# Side-chain swaps in a minibinder against an N-acyltransferase superfamily protein

The target was an N-acyltransferase superfamily protein from unclassified Melnykvirinae.

Target sequence: MILGPYLREPRSPVVLGESGVAALADATYDPRVHMGILTPEEYAERAYRLVSGIDRCEVYLTDPGANIIGAVVMTRIDDIHYGEVAAPVTLMLIPRVRNDRDTLRRVREMIELAVKALGCRYYYTVKHTAPGVQMHRLREVQHG

Starting minibinder, 69 residues: MNLILPLPDGTRIPKDMDARLWFSEKERKWYFHYDGKDYRAYAKKEQGKDILAVVFDGGLVKVYEIVPN

Predicted structure:
Amino acid sequence: MILGPYLREPRSPVVLGESGVAALADATYDPRVHMGILTPEEYAERAYRLVSGIDRCEVYLTDPGANIIGAVVMTRIDDIHYGEVAAPVTLMLIPRVRNDRDTLRRVREMIELAVKALGCRYYYTVKHTAPGVQMHRLREVQHG
Amino acid sequence: MNLILPLPDGTRIPKDMDARLWFSEKERKWYFHYDGKDYRAYAKKEQGKDILAVVFDGGLVKVYEIVPN
């Protein structure tokens, strides 16, 4: 089940609260992504502080048992090449669903919900292709 | 103790959590004891509410508001 979109202003609390962010950060910590640069605790603190400090849209994914299994946070940026673009602040999925095709389809739906709520036509997707390497791709929200 | 999802949609899922939330002095970490197992937990008061988040098996996360009995 998709929960949201939730438009939040700077200094407005994250929907899950600080405890919820810490738990989800714990459950989603990926040493391959973090490269040992941040500890799980540092990641959780940074996730809460940076997300709560910006204009953003939060969208959550729950399973039938009301467990939080994923989160998407998007923000609006002023891109020097493309103008107003929605960009991911974070995308969190618990390990069990990271490679699940149905879940990845739902994540795209969550992203586009957030992009539309931010009033953007274009957005970036980000893929961690190798340690320290990220691929950014410009996409357009599909109508209908 | 009643369990309430703190999500903005107002959904409430009452659940008796009882006094099984405990703090490890050694690790300085919260744990939630349920059905014979301890799960990693995070507990903090936010805007006058006690918010508990628990990481269950498989990384499944539930977020609760702790209310008095």

Nothing was measured in a laboratory: the structures were computed, and each effect was judged from the predicted interface.

1. The first step made the swap K62->Q in the starting design, which served as the reference until a better design replaced it. K62, on binder strand 7, lay against target N67 and hydrogen-bonded to the backbone of target G65. Predicted binding was enhanced by the swap. Glutamine kept both contacts and added a hydrogen bond to N67, which suggests that its amide was the better partner for the target's asparagine. This variant became the reference.

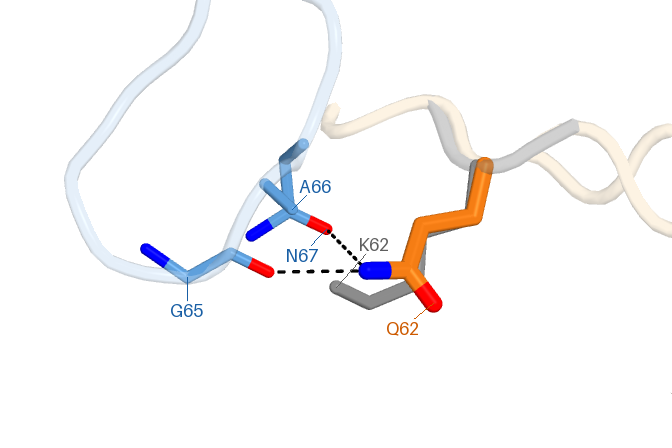
The K62->Q swap beside target G65, A66 and N67, with the old side chain in gray, the new one in orange and target residues in blue. In every panel, a dashed line is a polar contact in that particular model; only those that persist from model to model count as bonds in the text.

2. E46->V changed a glutamate on binder strand 5 that rested on target G17 and E18 and hydrogen-bonded to S19 and to the backbone of E18 and S19. Modelled binding fell far below that of the reference. Valine held no lasting contact, and binder P8 left target L3, although binder L5 and V63 reached target I68. The carboxylate had probably capped the exposed backbone at the start of the target helix, which valine cannot do. The swap was discarded.

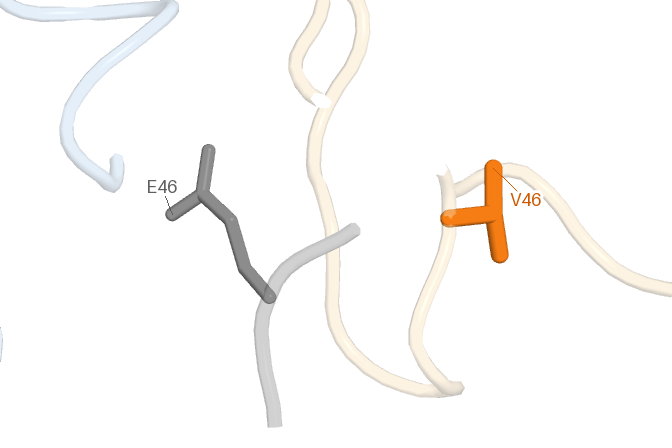
The E46->V swap, with the old binder laid onto the new pose and no target residue near enough to draw.

3. Q47->N/L60->Y/V61->I altered a binder loop and strand 7. Q47 had touched target P13, and L60 target N67 and R96, while V61 sat against target A23 and L24 and paired its backbone with target I68. The resulting complex was predicted to bind far less tightly than the reference. N47 only grazed P13, although the tyrosine added target I69 and I94 and the isoleucine added side-chain contact with target A27 and I68. Wider contact thus did not mean a better fit. This step alone could not assign blame, and none of its swaps was kept.

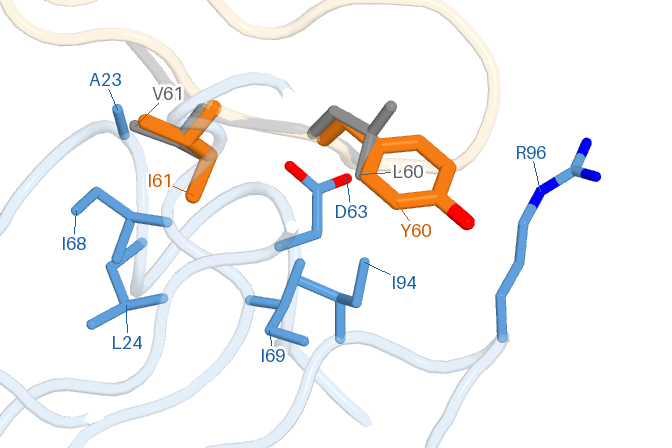
The V61->I and L60->Y swaps among target A23, L24, D63, I68, I69, I94 and R96.

4. K44->G removed a side chain on binder strand 5 that lay along target E18 and formed a salt bridge with it. The computed effect on binding was detrimental. Glycine made a backbone hydrogen bond to target S19, but the salt bridge was gone, and binder E46 lost its packing against E18 and its bonds to S19. The lysine, which was retained, may both match the target's negative charge and help position E46.

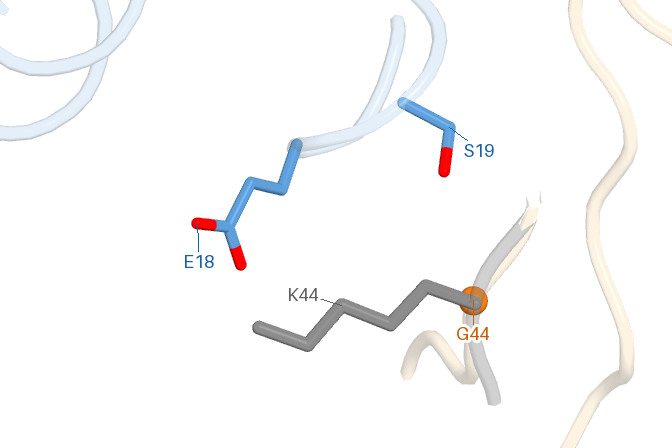
The K44->G swap next to target E18 and S19.

5. K44->N/L60->W/V61->Y replaced the binder's salt-bridge partner for target E18, the leucine against target N67 and R96, and the valine against target A23 and L24. With these swaps, predicted binding came out much weaker than for the reference. The binder could not be placed reliably, so no new contacts could be read. Lost charge and crowding by adjacent aromatic rings were both plausible causes. The set was dropped.

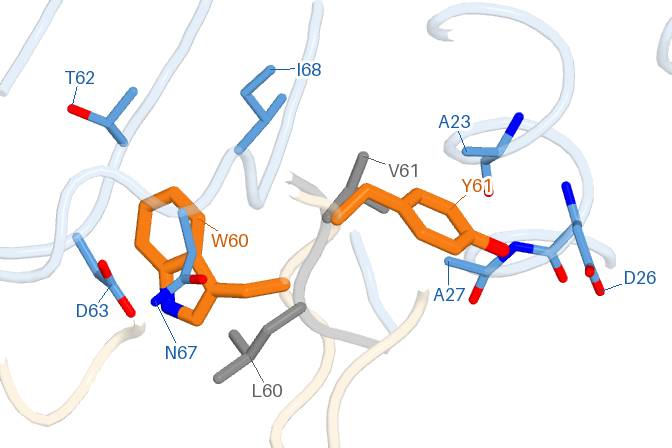
The V61->Y and L60->W swaps laid onto the reference pose, near target A23, D26, A27, T62, D63, N67 and I68.

6. V61->L changed only the strand 7 valine that met target A23 and L24 and shared a backbone hydrogen bond with target I68. Built into the reference, it greatly loosened modelled binding. Leucine kept these interactions and also leaned on I68, so the contacts did not explain the loss. Since the isoleucine and tyrosine variants had also fared badly, albeit with other swaps present, the space may best fit a small, strand-favoring side chain. Valine stayed.

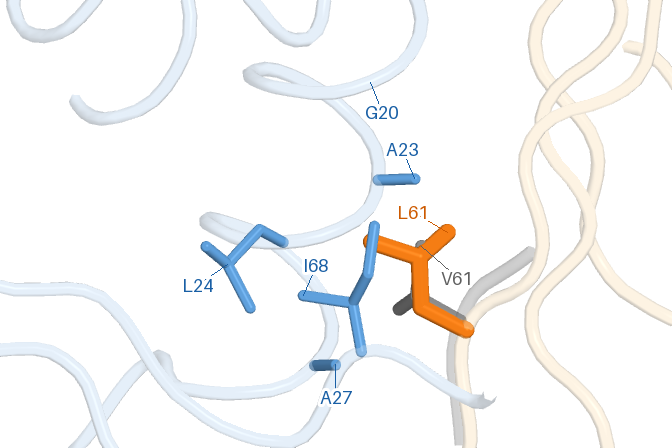
The V61->L swap among target G20, A23, L24, A27 and I68.

7. This step examined Y42->L on binder strand 5, where tyrosine covered S19, A22, A23 and D26 of the target helix and hydrogen-bonded to D26. Predicted binding was sharply diminished, and no dependable arrangement of the complex emerged. Leucine lacks both a broad ring to lie over the small helix residues and a hydroxyl for the aspartate, and either absence could have mattered. The reference kept Y42.

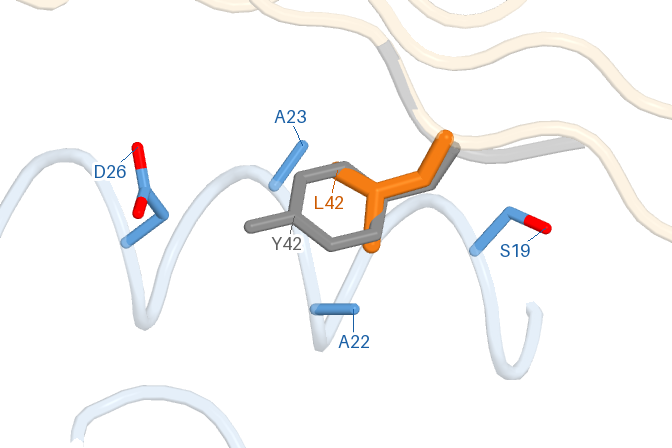
The Y42->L swap with target S19, A22, A23 and D26.

8. L5->P affected a residue on binder strand 1 that only brushed target A66. According to the model, binding moved downward from the reference. Proline had no persistent target contact. Binder L7 reached target V15, but binder P8 lost target L3 and binder E46 lost a hydrogen bond to target S19. Proline lacks the backbone NH used in strand pairing, so it may have distorted the strand and shifted the binder. It was not adopted.

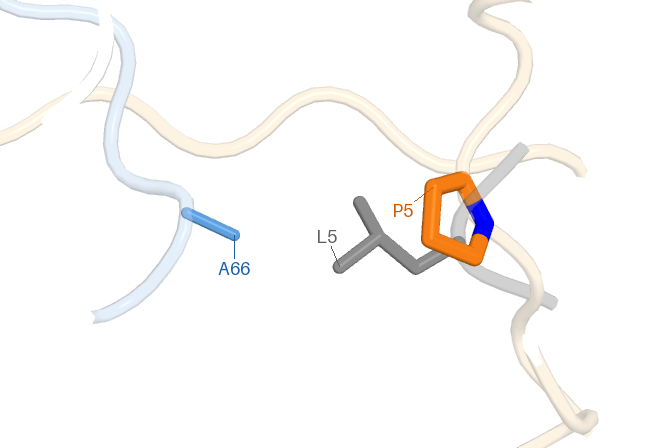
The L5->P swap near target A66.

9. Q62->E put a carboxylate in place of the binder amide that hydrogen-bonded to target N67 and the G65 backbone. This complex was predicted to hold together much less tightly than the reference, and its geometry was uncertain. Glutamate is nearly the same shape as glutamine but, unlike glutamine or lysine, cannot donate a side-chain hydrogen bond to a backbone carbonyl. That difference, or the added negative charge, was the likely cause. Q62 remained.

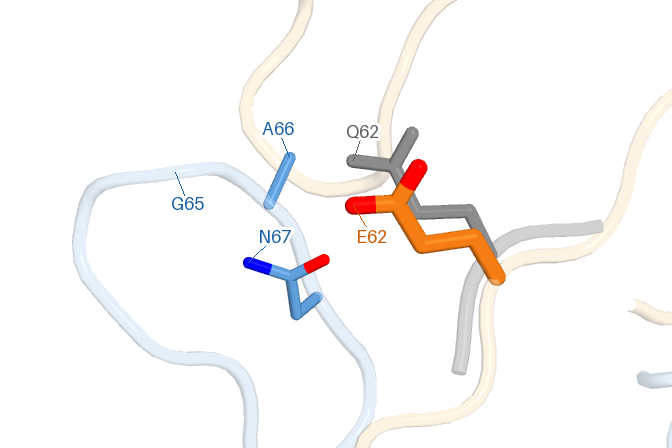
The Q62->E swap laid onto the reference pose beside target G65, A66 and N67.

10. L5->I/G59->W/Q62->L combined a strand 1 swap with two on strand 7. Binder L5 had skimmed target A66, G59 had skimmed target A27, I68 and I94, and Q62 had bonded to target G65 and N67. The predicted effect was strongly unfavorable, and the model found no trustworthy placement. Tryptophan may have lacked room, and leucine could not supply the glutamine's hydrogen bonds, but these effects were not separable. The reference was unchanged.

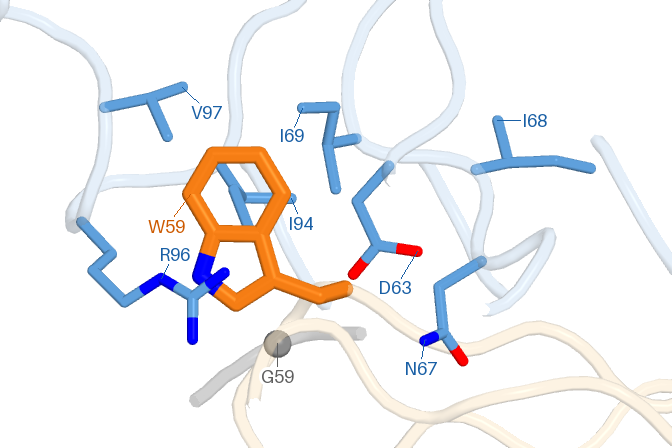
The G59->W swap laid onto the reference pose among target D63, N67, I68, I69, I94, R96 and V97.

11. T11->E/Y42->A/Q62->I changed a strand 2 threonine with no regular target contact, the binder tyrosine lying over the target helix, and the binder glutamine bonded to target G65 and N67. Computed binding came out far weaker than for the reference, with the binder's position unresolved. Removing hydrogen-bonding side chains from two parts of the interface could account for this, though a contribution from T11->E could not be excluded. All three were set aside.

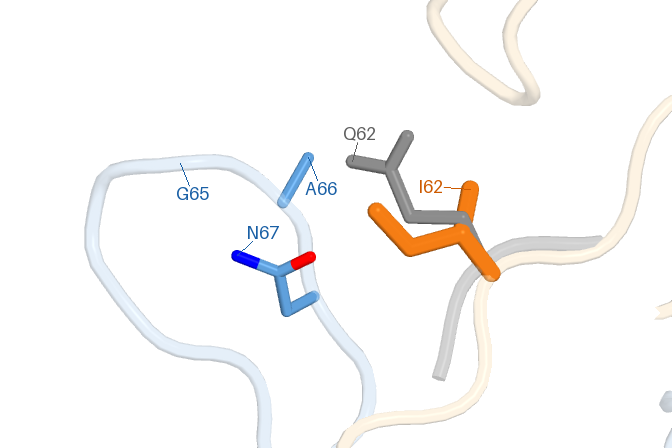
The Q62->I swap laid onto the reference pose next to target G65, A66 and N67.

12. V55->L lengthened a side chain on binder strand 6 that rested on target A23. Introduced into the reference, it was predicted to loosen binding considerably. Leucine met target D26 and A27 instead, about a turn farther along the helix, while binder E46 gave up its hydrogen bonds to target S19 and formed one with target Y48. The extra length appeared to disturb how the binder sat on the helix, and V55 was kept.

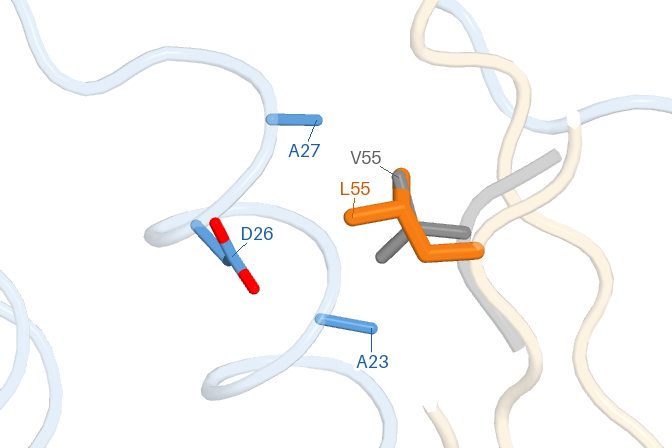
The V55->L swap against target A23, D26 and A27.

13. The swap examined here was I51->H, at a position on binder strand 6 in marginal contact with target S19. Modelled binding was greatly reduced. The backbones of binder H51, Y42 and K44 all bonded to S19, but binder E46 lost its packing against target G17 and E18 and its bond to the S19 backbone. The new bonds probably reflected a shifted fit that did not compensate for unsettling E46. The swap was rejected.

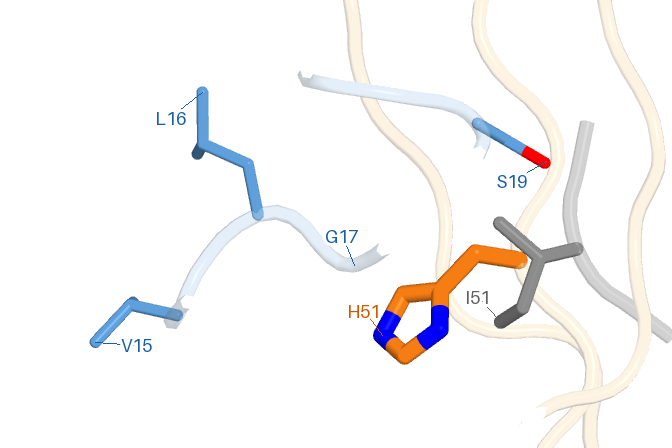
The I51->H swap near target V15, L16, G17 and S19.

14. G59->L added a side chain on binder strand 7 where glycine had lightly touched target A27, I68 and I94. In the model, binding dropped steeply relative to the reference, and no reliable pose was obtained. Together with the tryptophan variant of step 10, this suggested that the site had little room for bulk, or that the binder needed a backbone conformation favored by glycine. G59 was retained.

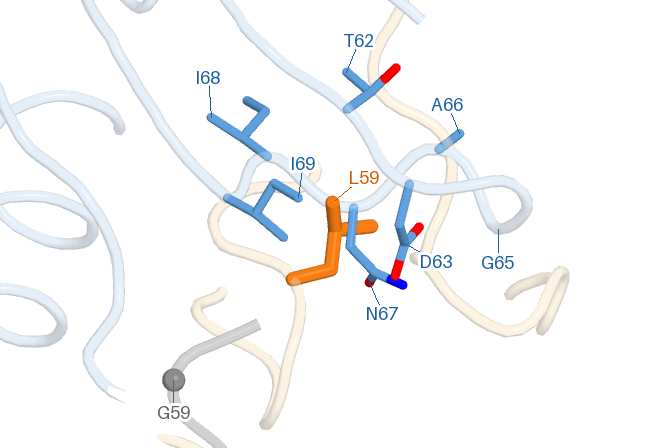
The G59->L swap laid onto the reference pose, with target T62, D63 and G65 through I69.

15. Q47->K placed a positive charge in the binder loop where glutamine lay against target P13. The variant was predicted to bind less tightly than the reference. Lysine still touched P13, so the contacts offered no explanation. Repulsion from nearby target R11 was possible but remained conjecture, and the swap was not carried forward.

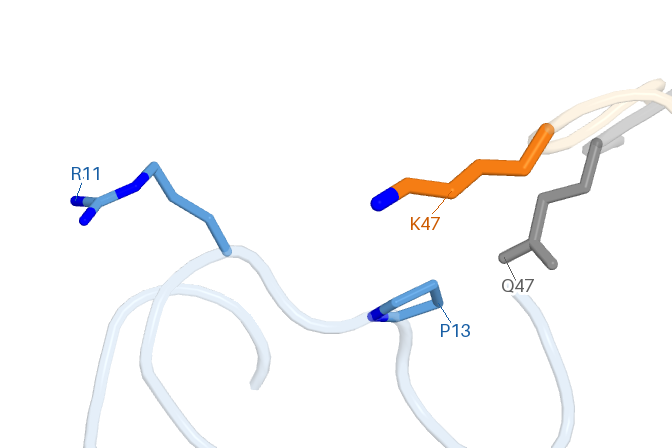
The Q47->K swap beside target R11 and P13.

16. P8->V/Y42->N/V55->K replaced the binder loop proline on target L3 and Y6, the tyrosine spanning target S19 to D26, and the valine on target A23. The effect on predicted binding was severely detrimental. V8 touched only target M1, and N42 kept S19 and A22 but lost A23 and D26. K55 met target A27 and formed a salt bridge with D26. That charge pair apparently could not offset the lost packing, though no swap was isolated. The reference stood.

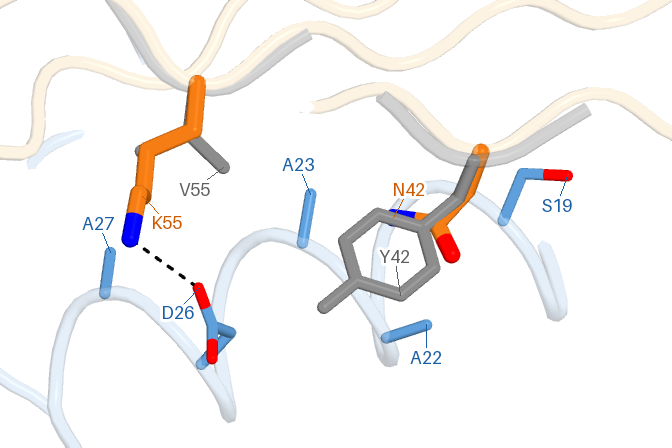
The Y42->N and V55->K swaps along target S19, A22, A23, D26 and A27.

17. E46->S put a short polar side chain in place of the binder glutamate that engaged target G17, E18 and S19. Binding was computed to be much weaker than for the reference. Serine scarcely reached G17 and E18, and binder P8 lost target L3, while backbone bonds to S19 again appeared elsewhere. Read with step 2, this implied that polarity alone was insufficient and that the site needed glutamate's reach, its charge, or both. E46 stayed.

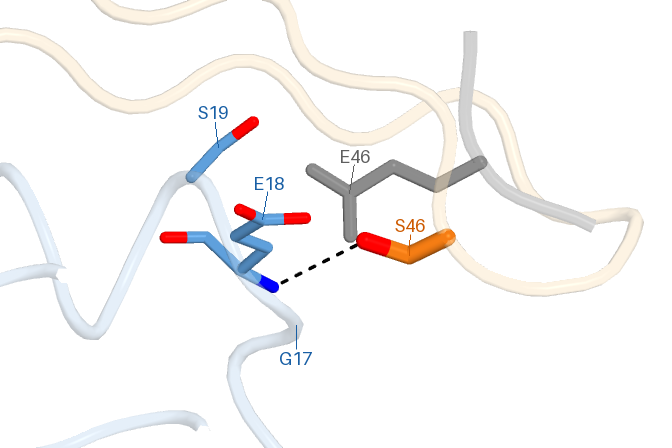
The E46->S swap with target G17, E18 and S19.

18. Q47->L made the binder loop residue against target P13 hydrophobic. Placed in the reference, it loosened predicted binding substantially. Leucine maintained the P13 contact, but neighboring E46 lost its hydrogen bonds to target S19, and binder P8 left target L3. As the lysine and asparagine variants had also fared worse, glutamine may have supported the loop's conformation in a way that simple contact with P13 did not. The swap was discarded.

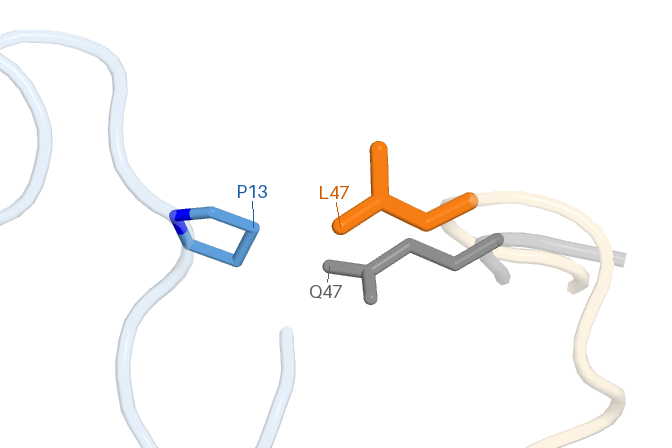
The Q47->L swap next to target P13.

19. This step examined P6->L/W22->F/L60->Y. Binder P6, on strand 1, and W22, on strand 3, had no sustained target contact, whereas L60 lay on target N67 and R96. Predicted binding was greatly enhanced. The new L6 and F22 remained off the interface, while the tyrosine kept the leucine's contacts and extended to target I69 and I94. Binder L7 gained target A66, and binder P8 gained a backbone hydrogen bond to target Y6 and contact with the target's own Y60. Binder E46 and Q47 lost their packing on target G17 and P13, respectively. The ring may have covered the hydrophobic patch more fully, and the other swaps may have repositioned strand 1 and its loop. None could be credited alone, particularly as L60->Y had made the same contacts in step 3. All three were carried forward.

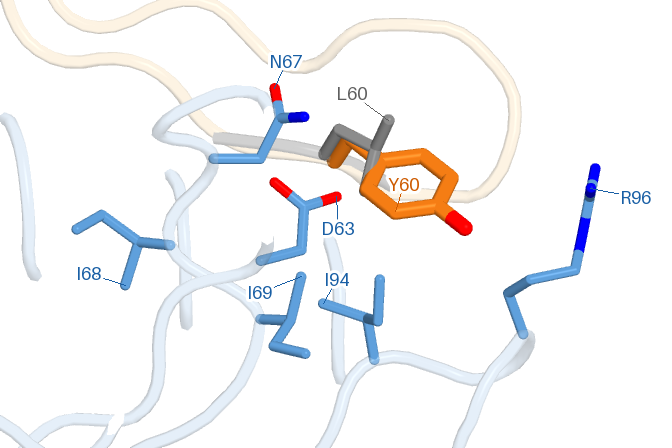
The L60->Y swap among target D63, N67, I68, I69, I94 and R96.

The best design overall carried P6->L/W22->F/L60->Y/K62->Q and was predicted to bind far better than the starting design, with a confidently modelled interface.

Final sequence: MNLILLLPDGTRIPKDMDARLFFSEKERKWYFHYDGKDYRAYAKKEQGKDILAVVFDGGYVQVYEIVPN

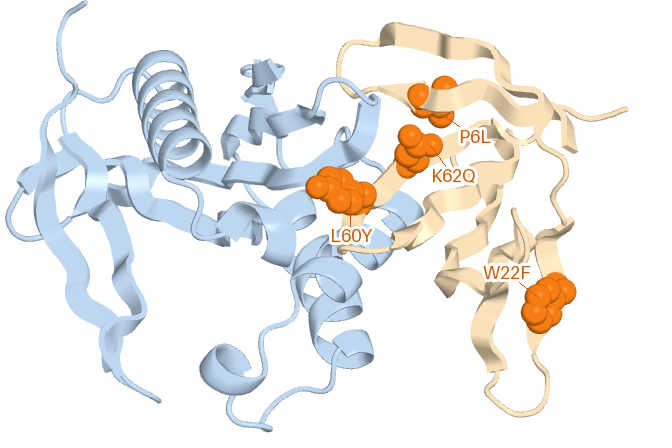
The whole final complex, with the target in pale blue, the binder in pale orange and side chains that differ from the start as orange spheres.

The predictions favored a binder that engaged both the target helix from E18 to A27 and the target strand from A66 to I69. At the start of the helix, they favored a long acidic side chain at binder position 46 to bond with target E18 and S19, and lysine at 44 to pair with the charge of E18. Along the helix's alanine-rich face, they favored tyrosine at binder position 42, reaching target D26, and compact valines at 55 and 61.

At the target strand, the preferred arrangement paired the backbone of binder V61 with target I68 and placed a neutral hydrogen-bond donor, glutamine, at binder position 62. The best design also laid binder Y60 over target I69 and I94, set binder P8 and D9 against target L3 and Y6, and joined binder K29 to target E41 by a salt bridge, although the separate value of these features was not established.

The predictions disfavored added bulk at binder positions 55, 59 and 61, shorter side chains at 42, 44 and 46, an acid at 62, proline at 5, histidine at 51 and the tested replacements of Q47. Additional contacts were not sufficient in themselves: new backbone bonds to target S19 repeatedly accompanied weaker predicted binding, often where the hydrogen bonds of binder E46 had been disturbed.